Mutating a nanobody against a bacterial YCII-related domain-containing protein

Target sequence: MANYVLIYNDGKLPKTDAENEVIMAAWVKWFGDIGAALIDAGNPFGKSTAVATDGTVQAGAPSGLTGYTILSADSLDAATAWAKNCPHLSSGGIVEVYETLQVM

Starting nanobody sequence: EVQLVESGGGLVQPGGSLTLSCAASGFIDNIHVMAWYRQAPGKKRELVAGIDIDGRKVYMDSVKGRFTISRDNAKNSVYLQMNSLRAEDTAVYYCAAMGREEDDPTKLRLYWGQGTLVTVSS

Here is the predicted structure of the unmutated complex.
């Protein structure tokens, strides 16, 4: 059992109230299906910067990540199975899945 | 700690009606979404209806036109009016709320009630 961070990139914003309704239902359904394994439903990302080794600051992170969710799972395969049903994919987005390692 | 308490379940004949109620307690004035889920024996839990803080509603297809979700923000309560009940509506119905606790507003958490049984006997 470990915590997995789902990192979002890309995806299209809904253009109409009807599209927003469908997307809301999909997210609420997906979170409910995960149930107790859902650690943090997450947030969309706002503004970002990148800081280089020499201390240089770039406006806007080059990775362009758009949000996150945190869930617990027995394995990376199990976390990936949850990610395959993530509504972000239906919005044309990409979902990356990272295992967090408990250090100390 | 946030607690959700459901009520209103019971035994009803096909075609009948029930109203489910759920009240949230604790410090959760920032409830973004409230919803009803159900789980029938041998099936996965599924979303029935959801309502956000602005009153926007969503329903699963099989309940549209029969079920109505509503919310009272002052009481942190959500209701599900279930009409024209069918045998396939038999399930344990769970209240859920998605919101942020005052002491950790950076996390968006999903809270669950204990469930209330609805039986539609034919």
């Amino acid at each position: 059992m470990a915590n997995y961070v789902l990192i979002y990139n890309d995806g299209k914003l809904p253009k109409t109230d009807a599209e927003n309704e469908v997307i809301m239902a999909a997210w609420v359904k997906w979170f409910g299906d995960i149930g107790a394994a859902l650690i943090d439903a997450g947030n969309p990302f706002g503004k970002s910067t990148a800081v280089a080794t020499d201390g240089t600051v770039q406006a806007g992170a080059p990775s362009g990540l758009t949000g996150y969710t945190i869930l617990s799972a027995d394995s990376l395969d199990a976390a990936t199975a949850w990610a395959k049903n993530c509504p972000h994919l239906s919005s044309g987005g990409i979902v990356e899945v990272y295992e967090t390692l408990q250090v100390m | 700690e946030v607690q959700l308490v459901e009520s209103g379940g019971g035994l009803v004949q096909p075609g009948g009606s029930l109203t489910l109620s759920c009240a949230a307690s604790g410090f959760i004035d920032n409830i973004h979404v409230m919803a009803w889920y159900r789980q029938a024996p041998g099936k996965k839990r599924e979303l029935v209806a959801g309502i956000d803080i602005d009153g926007r509603k969503v329903y699963m297809d099989s309940v549209k036109g029969r079920f109505t979700i509503s919310r009272d923000n002052a009481k942190n309560s959500v209701y599900l009016q279930m009409n024209s009940l069918r045998a396939e509506d038999t399930a344990v119905y769970y209240c859920a709320a998605m919101g942020r606790e005052e002491d950790d507003p950076t996390k968006l958490r999903l809270y669950w009630g204990q469930g209330t049984l609805v039986t539609v006997s034919s």

The site on the target has a helical stretch, from D17 to G32, and a loop, from I39 to N43. The nanobody meets the helix with its framework and its binding loops CDR2 and CDR3, and CDR3 also runs along the target loop. Numbering is sequential along each chain, not by an antibody scheme.

All structures and outcomes here are model predictions, not experimental measurements. Each round mutates the template, meaning the best design so far, and is judged against it.

1. M98L/L108R changes two CDR3 residues. M98 rests against target F31, while L108 touches target A41 and hydrogen-bonds through its backbone to D40 and A41. When the pair is applied, predicted binding strengthens greatly, and this design becomes the template. Both new residues keep those contacts, and R108 adds a hydrogen bond to the backbone of target G42. That bond and a positive charge near acidic D40 may help, though this round cannot separate the mutations.

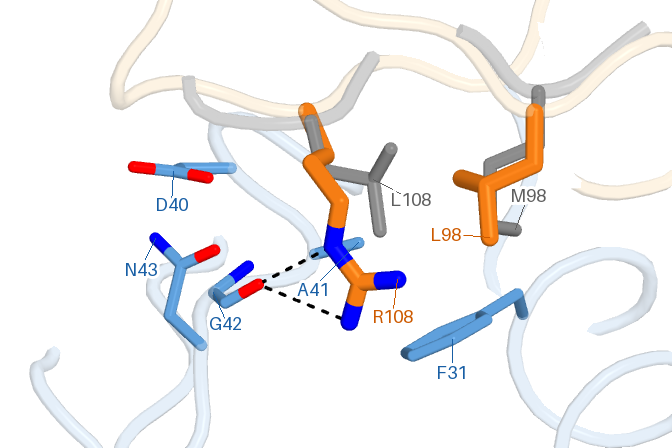
M98L/L108R beside target F31 and D40 to N43, with old side chains gray, new ones orange and target residues blue. Dashes in these pictures mark polar contacts in a single prediction; some don't hold up in repeat predictions, and the text doesn't count them.

2. D52V/R109Y replaces a CDR2 aspartate lying against target M24 and a CDR3 arginine that grazes target I39. Predicted affinity decreases sharply from that of the template. The new residues make much the same contacts, but binder L47 loses target K29 and binder K107 loses target I39, which suggests a shift in how the nanobody sits.

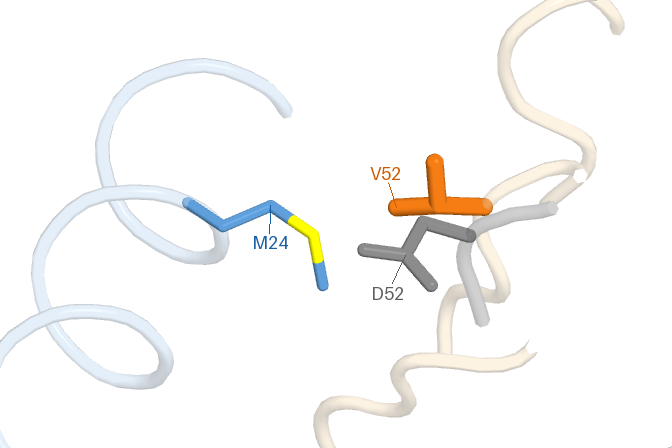
D52V beside target M24.

3. K57F/R109E alters CDR2 and CDR3 residues that only brush target E21 and I39, respectively. Relative to the template, it makes the modelled interaction much weaker. The contacts stay marginal and do not explain the drop. Making the binder more negative near an acidic site is one possible cause.

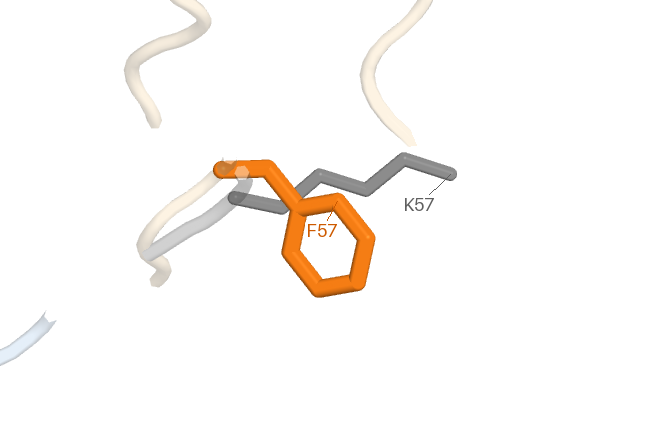
K57F, with no target residue close enough to draw.

4. I51L/R108S changes a CDR2 residue at the fringe of target M24 and the arginine bonded to target D40, A41 and G42. With it, the binder is expected to bind far less tightly. The variant cannot be placed reliably on the target, so there are no contacts to interpret.

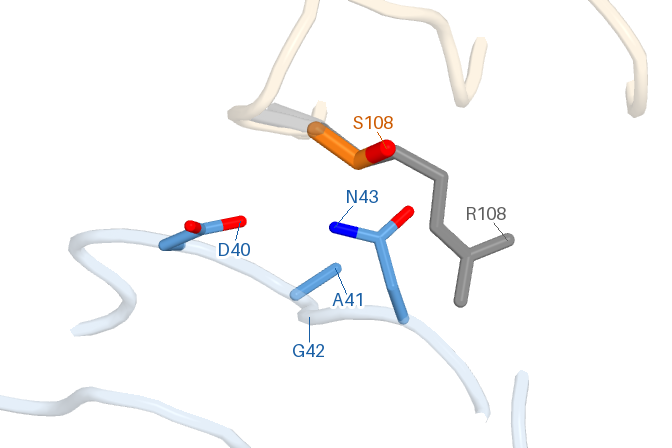
R108S with target D40, A41, G42 and N43.

5. R56L replaces a CDR2 arginine that scarcely reaches target N20 and M24. When it is applied, binding is predicted to strengthen, and L56 joins the template. The leucine settles against target N20, E21 and M24. A compact nonpolar side chain probably fits the methionine and the carbon atoms of its neighbours better than a long, charged one.

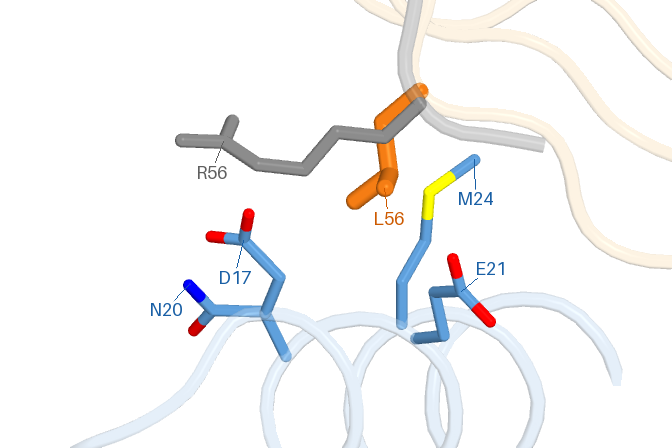
R56L beside target D17, N20, E21 and M24.

6. R108L restores the starting residue where arginine engages target D40, A41 and G42. Computed affinity decreases with the template as reference. Leucine keeps the backbone bonds and the contact with A41 but lacks the bond to G42. This single reversal suggests that the arginine side chain supplies at least part of the gain in round 1.

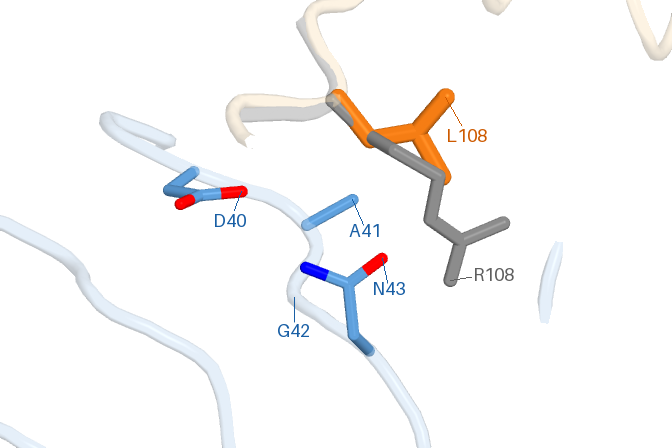
R108L beside target D40 to N43.

7. R108D reverses the charge of the same residue on the target's D40 to G42 segment. It makes the predicted interaction much weaker than the template's. D108 keeps the backbone bonds to D40 and A41, but loses the G42 bond and the A41 packing. It bonds to target N43, while binder R100 and T106 cease to. Its negative charge lies close to D40, so repulsion and a disturbed bond network are likely causes.

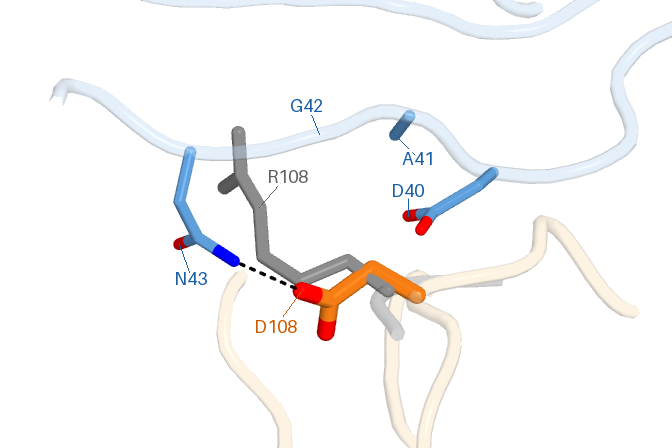
R108D beside target D40 to N43.

8. L56F/R108K changes the leucine nestled against target N20, E21 and M24 and the arginine that reaches target G42. The binder is now expected to bind far less tightly. F56 retains only M24, and K108 misses G42. The ring may fit poorly and lysine may be an imperfect substitute despite its charge, but their shares are unknown.

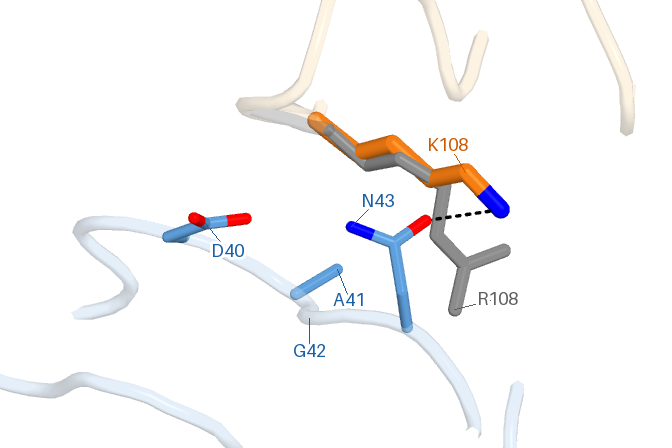
R108K beside target D40 to N43.

9. D29F changes a CDR1 residue with no lasting contact with the target. When it is applied, predicted binding stays about the same, and the template is kept. F29 also fails to engage. Elsewhere, binder V33 gains target M24 and V28, and binder K107 loses target I39, apparently with little net effect.

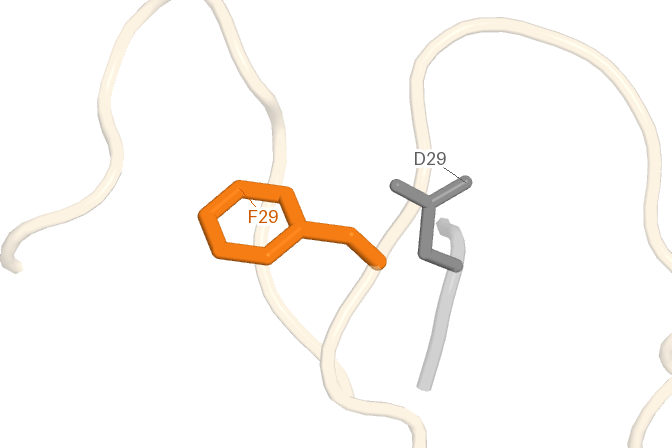
D29F, with no target residue near enough to show.

10. R108E puts glutamate in place of the arginine bonded to target D40, A41 and G42. Predicted affinity decreases. The G42 bond disappears, as do binder T106's bond to target N43 and binder K107's contact with target I39. The penalty is milder than for aspartate, perhaps because the longer side chain can hold its charge away from D40.

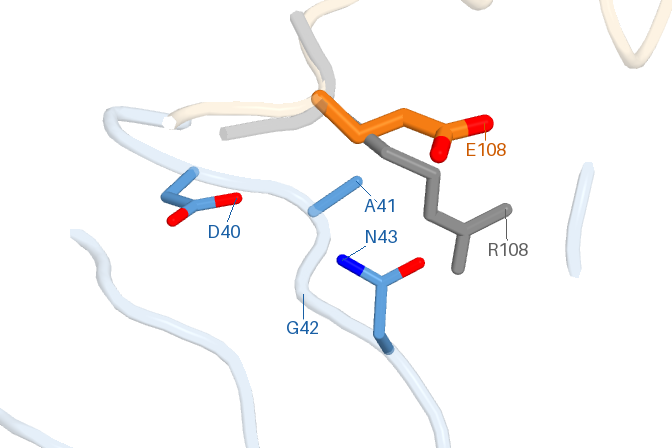
R108E beside target D40 to N43.

11. V58G/R108K changes a CDR2 valine lying on target E21, M24 and A25, along with the arginine on the target loop. Relative to the template, it makes the modelled interaction weaker. G58 hardly reaches the helix. K108 here bonds to target G42 and N43 but stops packing against A41, and binder D52, T106 and K107 lose contacts too. Removing the valine side chain plausibly loosens the fit, though lysine may contribute.

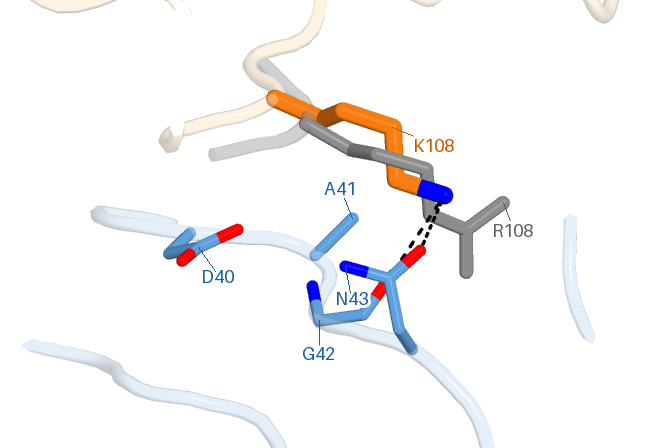
R108K with target D40, A41, G42 and N43.

12. V58F/K107I changes that same valine on target E21, M24 and A25, and a CDR3 lysine resting on target I39 and D40. With this pair, the binder is expected to bind more tightly, and both mutations enter the template. F58 covers M24, A25 and V28, while I107 touches only D40. Trading charged E21 for nonpolar V28 may suit the ring, but neither mutation can be credited alone.

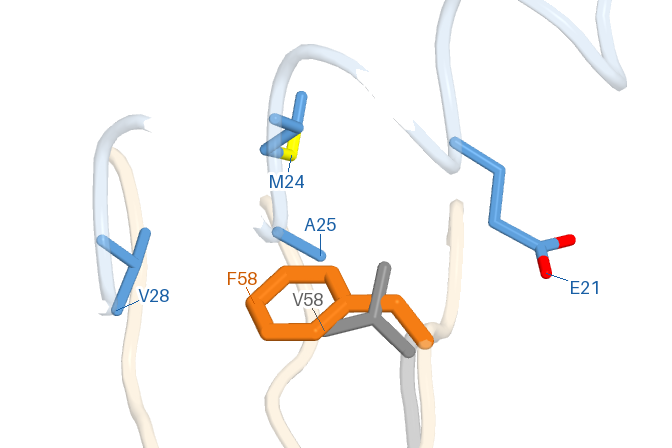
V58F beside target E21, M24, A25 and V28.

13. F58H swaps the ring on target M24, A25 and V28 for a smaller, more polar one. When it is applied, binding is predicted to weaken. H58 holds only A25, supporting the idea that this patch favors a large hydrophobic side chain.

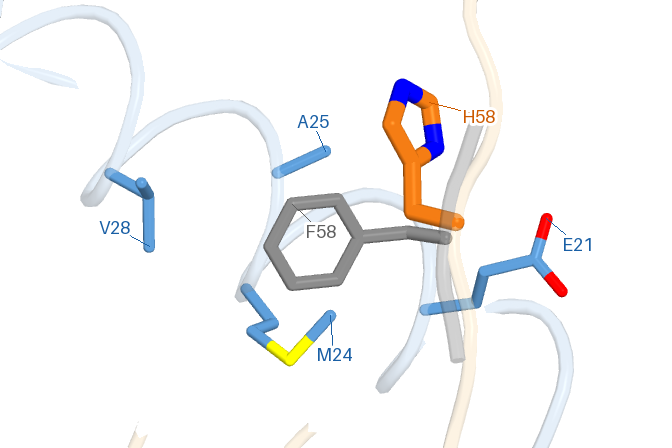
F58H beside target E21, M24, A25 and V28.

14. D52A/L110T shortens the CDR2 residue against target M24 and a CDR3 leucine against target F31. Computed affinity decreases steeply. A52 only skims M24, and T110 only skims target F31 and L38. Lost packing at either position, or both, is the likely reason.

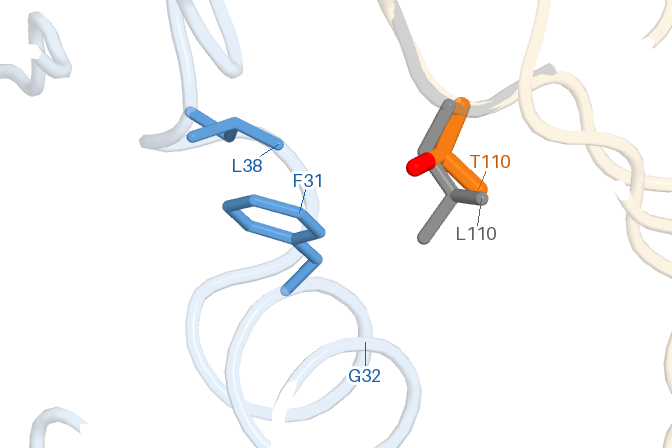
L110T beside target F31, G32 and L38.

15. L110F enlarges the residue that meets target F31. Relative to the template, it makes the predicted interaction weaker. F110 touches target V28 and G32 as well as F31, so the contacts alone do not explain the result. The rigid ring may crowd a space that leucine fills comfortably.

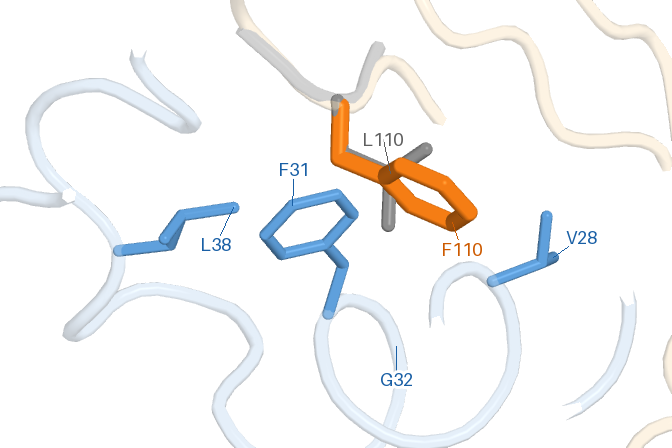
L110F beside target V28, F31, G32 and L38.

16. L56Y/T106H replaces the leucine on target N20, E21 and M24 and a CDR3 threonine whose backbone bonds to target N43. With it, the binder is expected to bind less tightly. H106 keeps that bond, whereas Y56 leaves the leucine's partners for target D17. As in round 8, a ring seems ill suited to position 56, although a second mutation again clouds the inference.

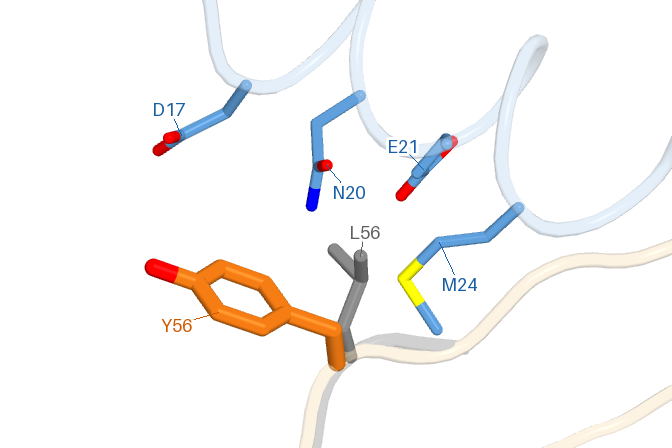
L56Y beside target D17, N20, E21 and M24.

17. T106R changes only the threonine whose backbone bonds to target N43. When it is applied, modelled binding weakens. The bond survives, leaving no clear explanation in the contacts. Small, branched threonine may help to shape CDR3.

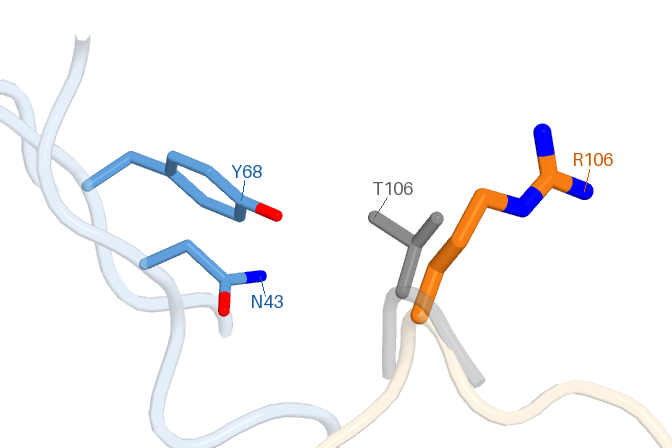
T106R beside target N43 and Y68.

18. T106P/L110M changes the CDR3 residues that meet target N43 and F31, respectively. Predicted affinity decreases, and the template stands. Both contacts persist, so the cause is unclear. Proline's constraint on the backbone or methionine's greater flexibility could be responsible.

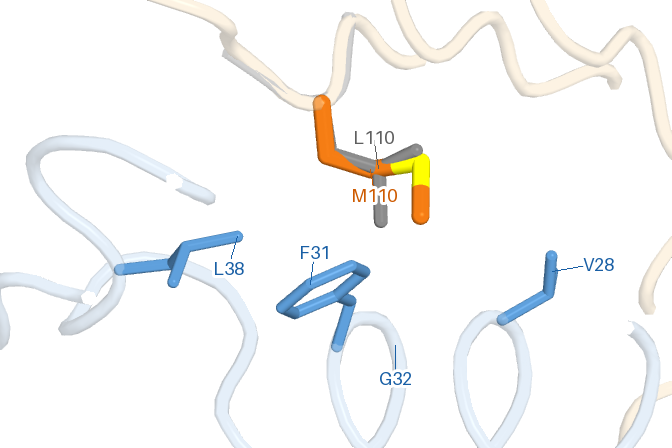
L110M beside target V28, F31, G32 and L38.

The best design is the template from round 12, which carries R56L/V58F/M98L/K107I/L108R. It is predicted to bind far more tightly than the starting nanobody, and its interface is modelled with confidence.

Final sequence: EVQLVESGGGLVQPGGSLTLSCAASGFIDNIHVMAWYRQAPGKKRELVAGIDIDGLKFYMDSVKGRFTISRDNAKNSVYLQMNSLRAEDTAVYYCAALGREEDDPTIRRLYWGQGTLVTVSS

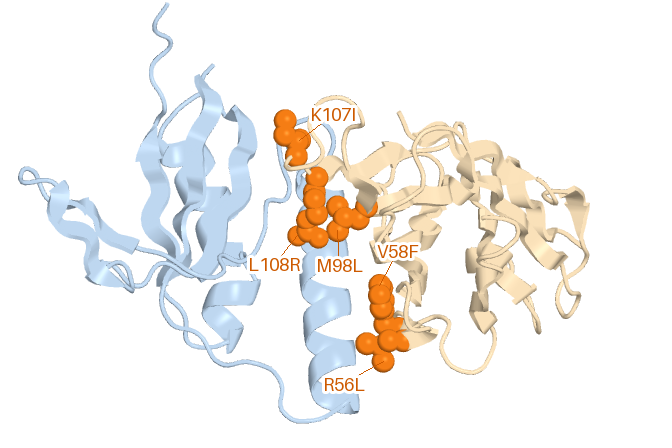
The final complex, with the target pale blue, the binder pale orange and side chains that differ from the start as orange spheres.

Along the target helix, the predictions favor hydrophobic side chains of well-matched size: leucine at binder position 56 against N20, E21 and M24, phenylalanine at 58 over M24, A25 and V28, and leucine at 110 against F31. Binder L98 also meets target F31, though its own effect is never isolated. Binder V33 and D52 and framework residues Y37, L47 and W112 complete this face, with Y37 hydrogen-bonded to the backbone of target V28.

Along the target loop, the favored design makes backbone hydrogen bonds from binder T106 and R108, with R100 bonded to target N43 and I107 against target D40. Threonine is the best residue tried at 106, and arginine, which also reaches target G42, is the best at 108.

The predictions argue against acidic residues at binder position 108, histidine at 58, phenylalanine at 110 and arginine at 106. Paired mutations also caution, less directly, against rings at 56, smaller side chains at 58 or 110, and replacing D52 or R109.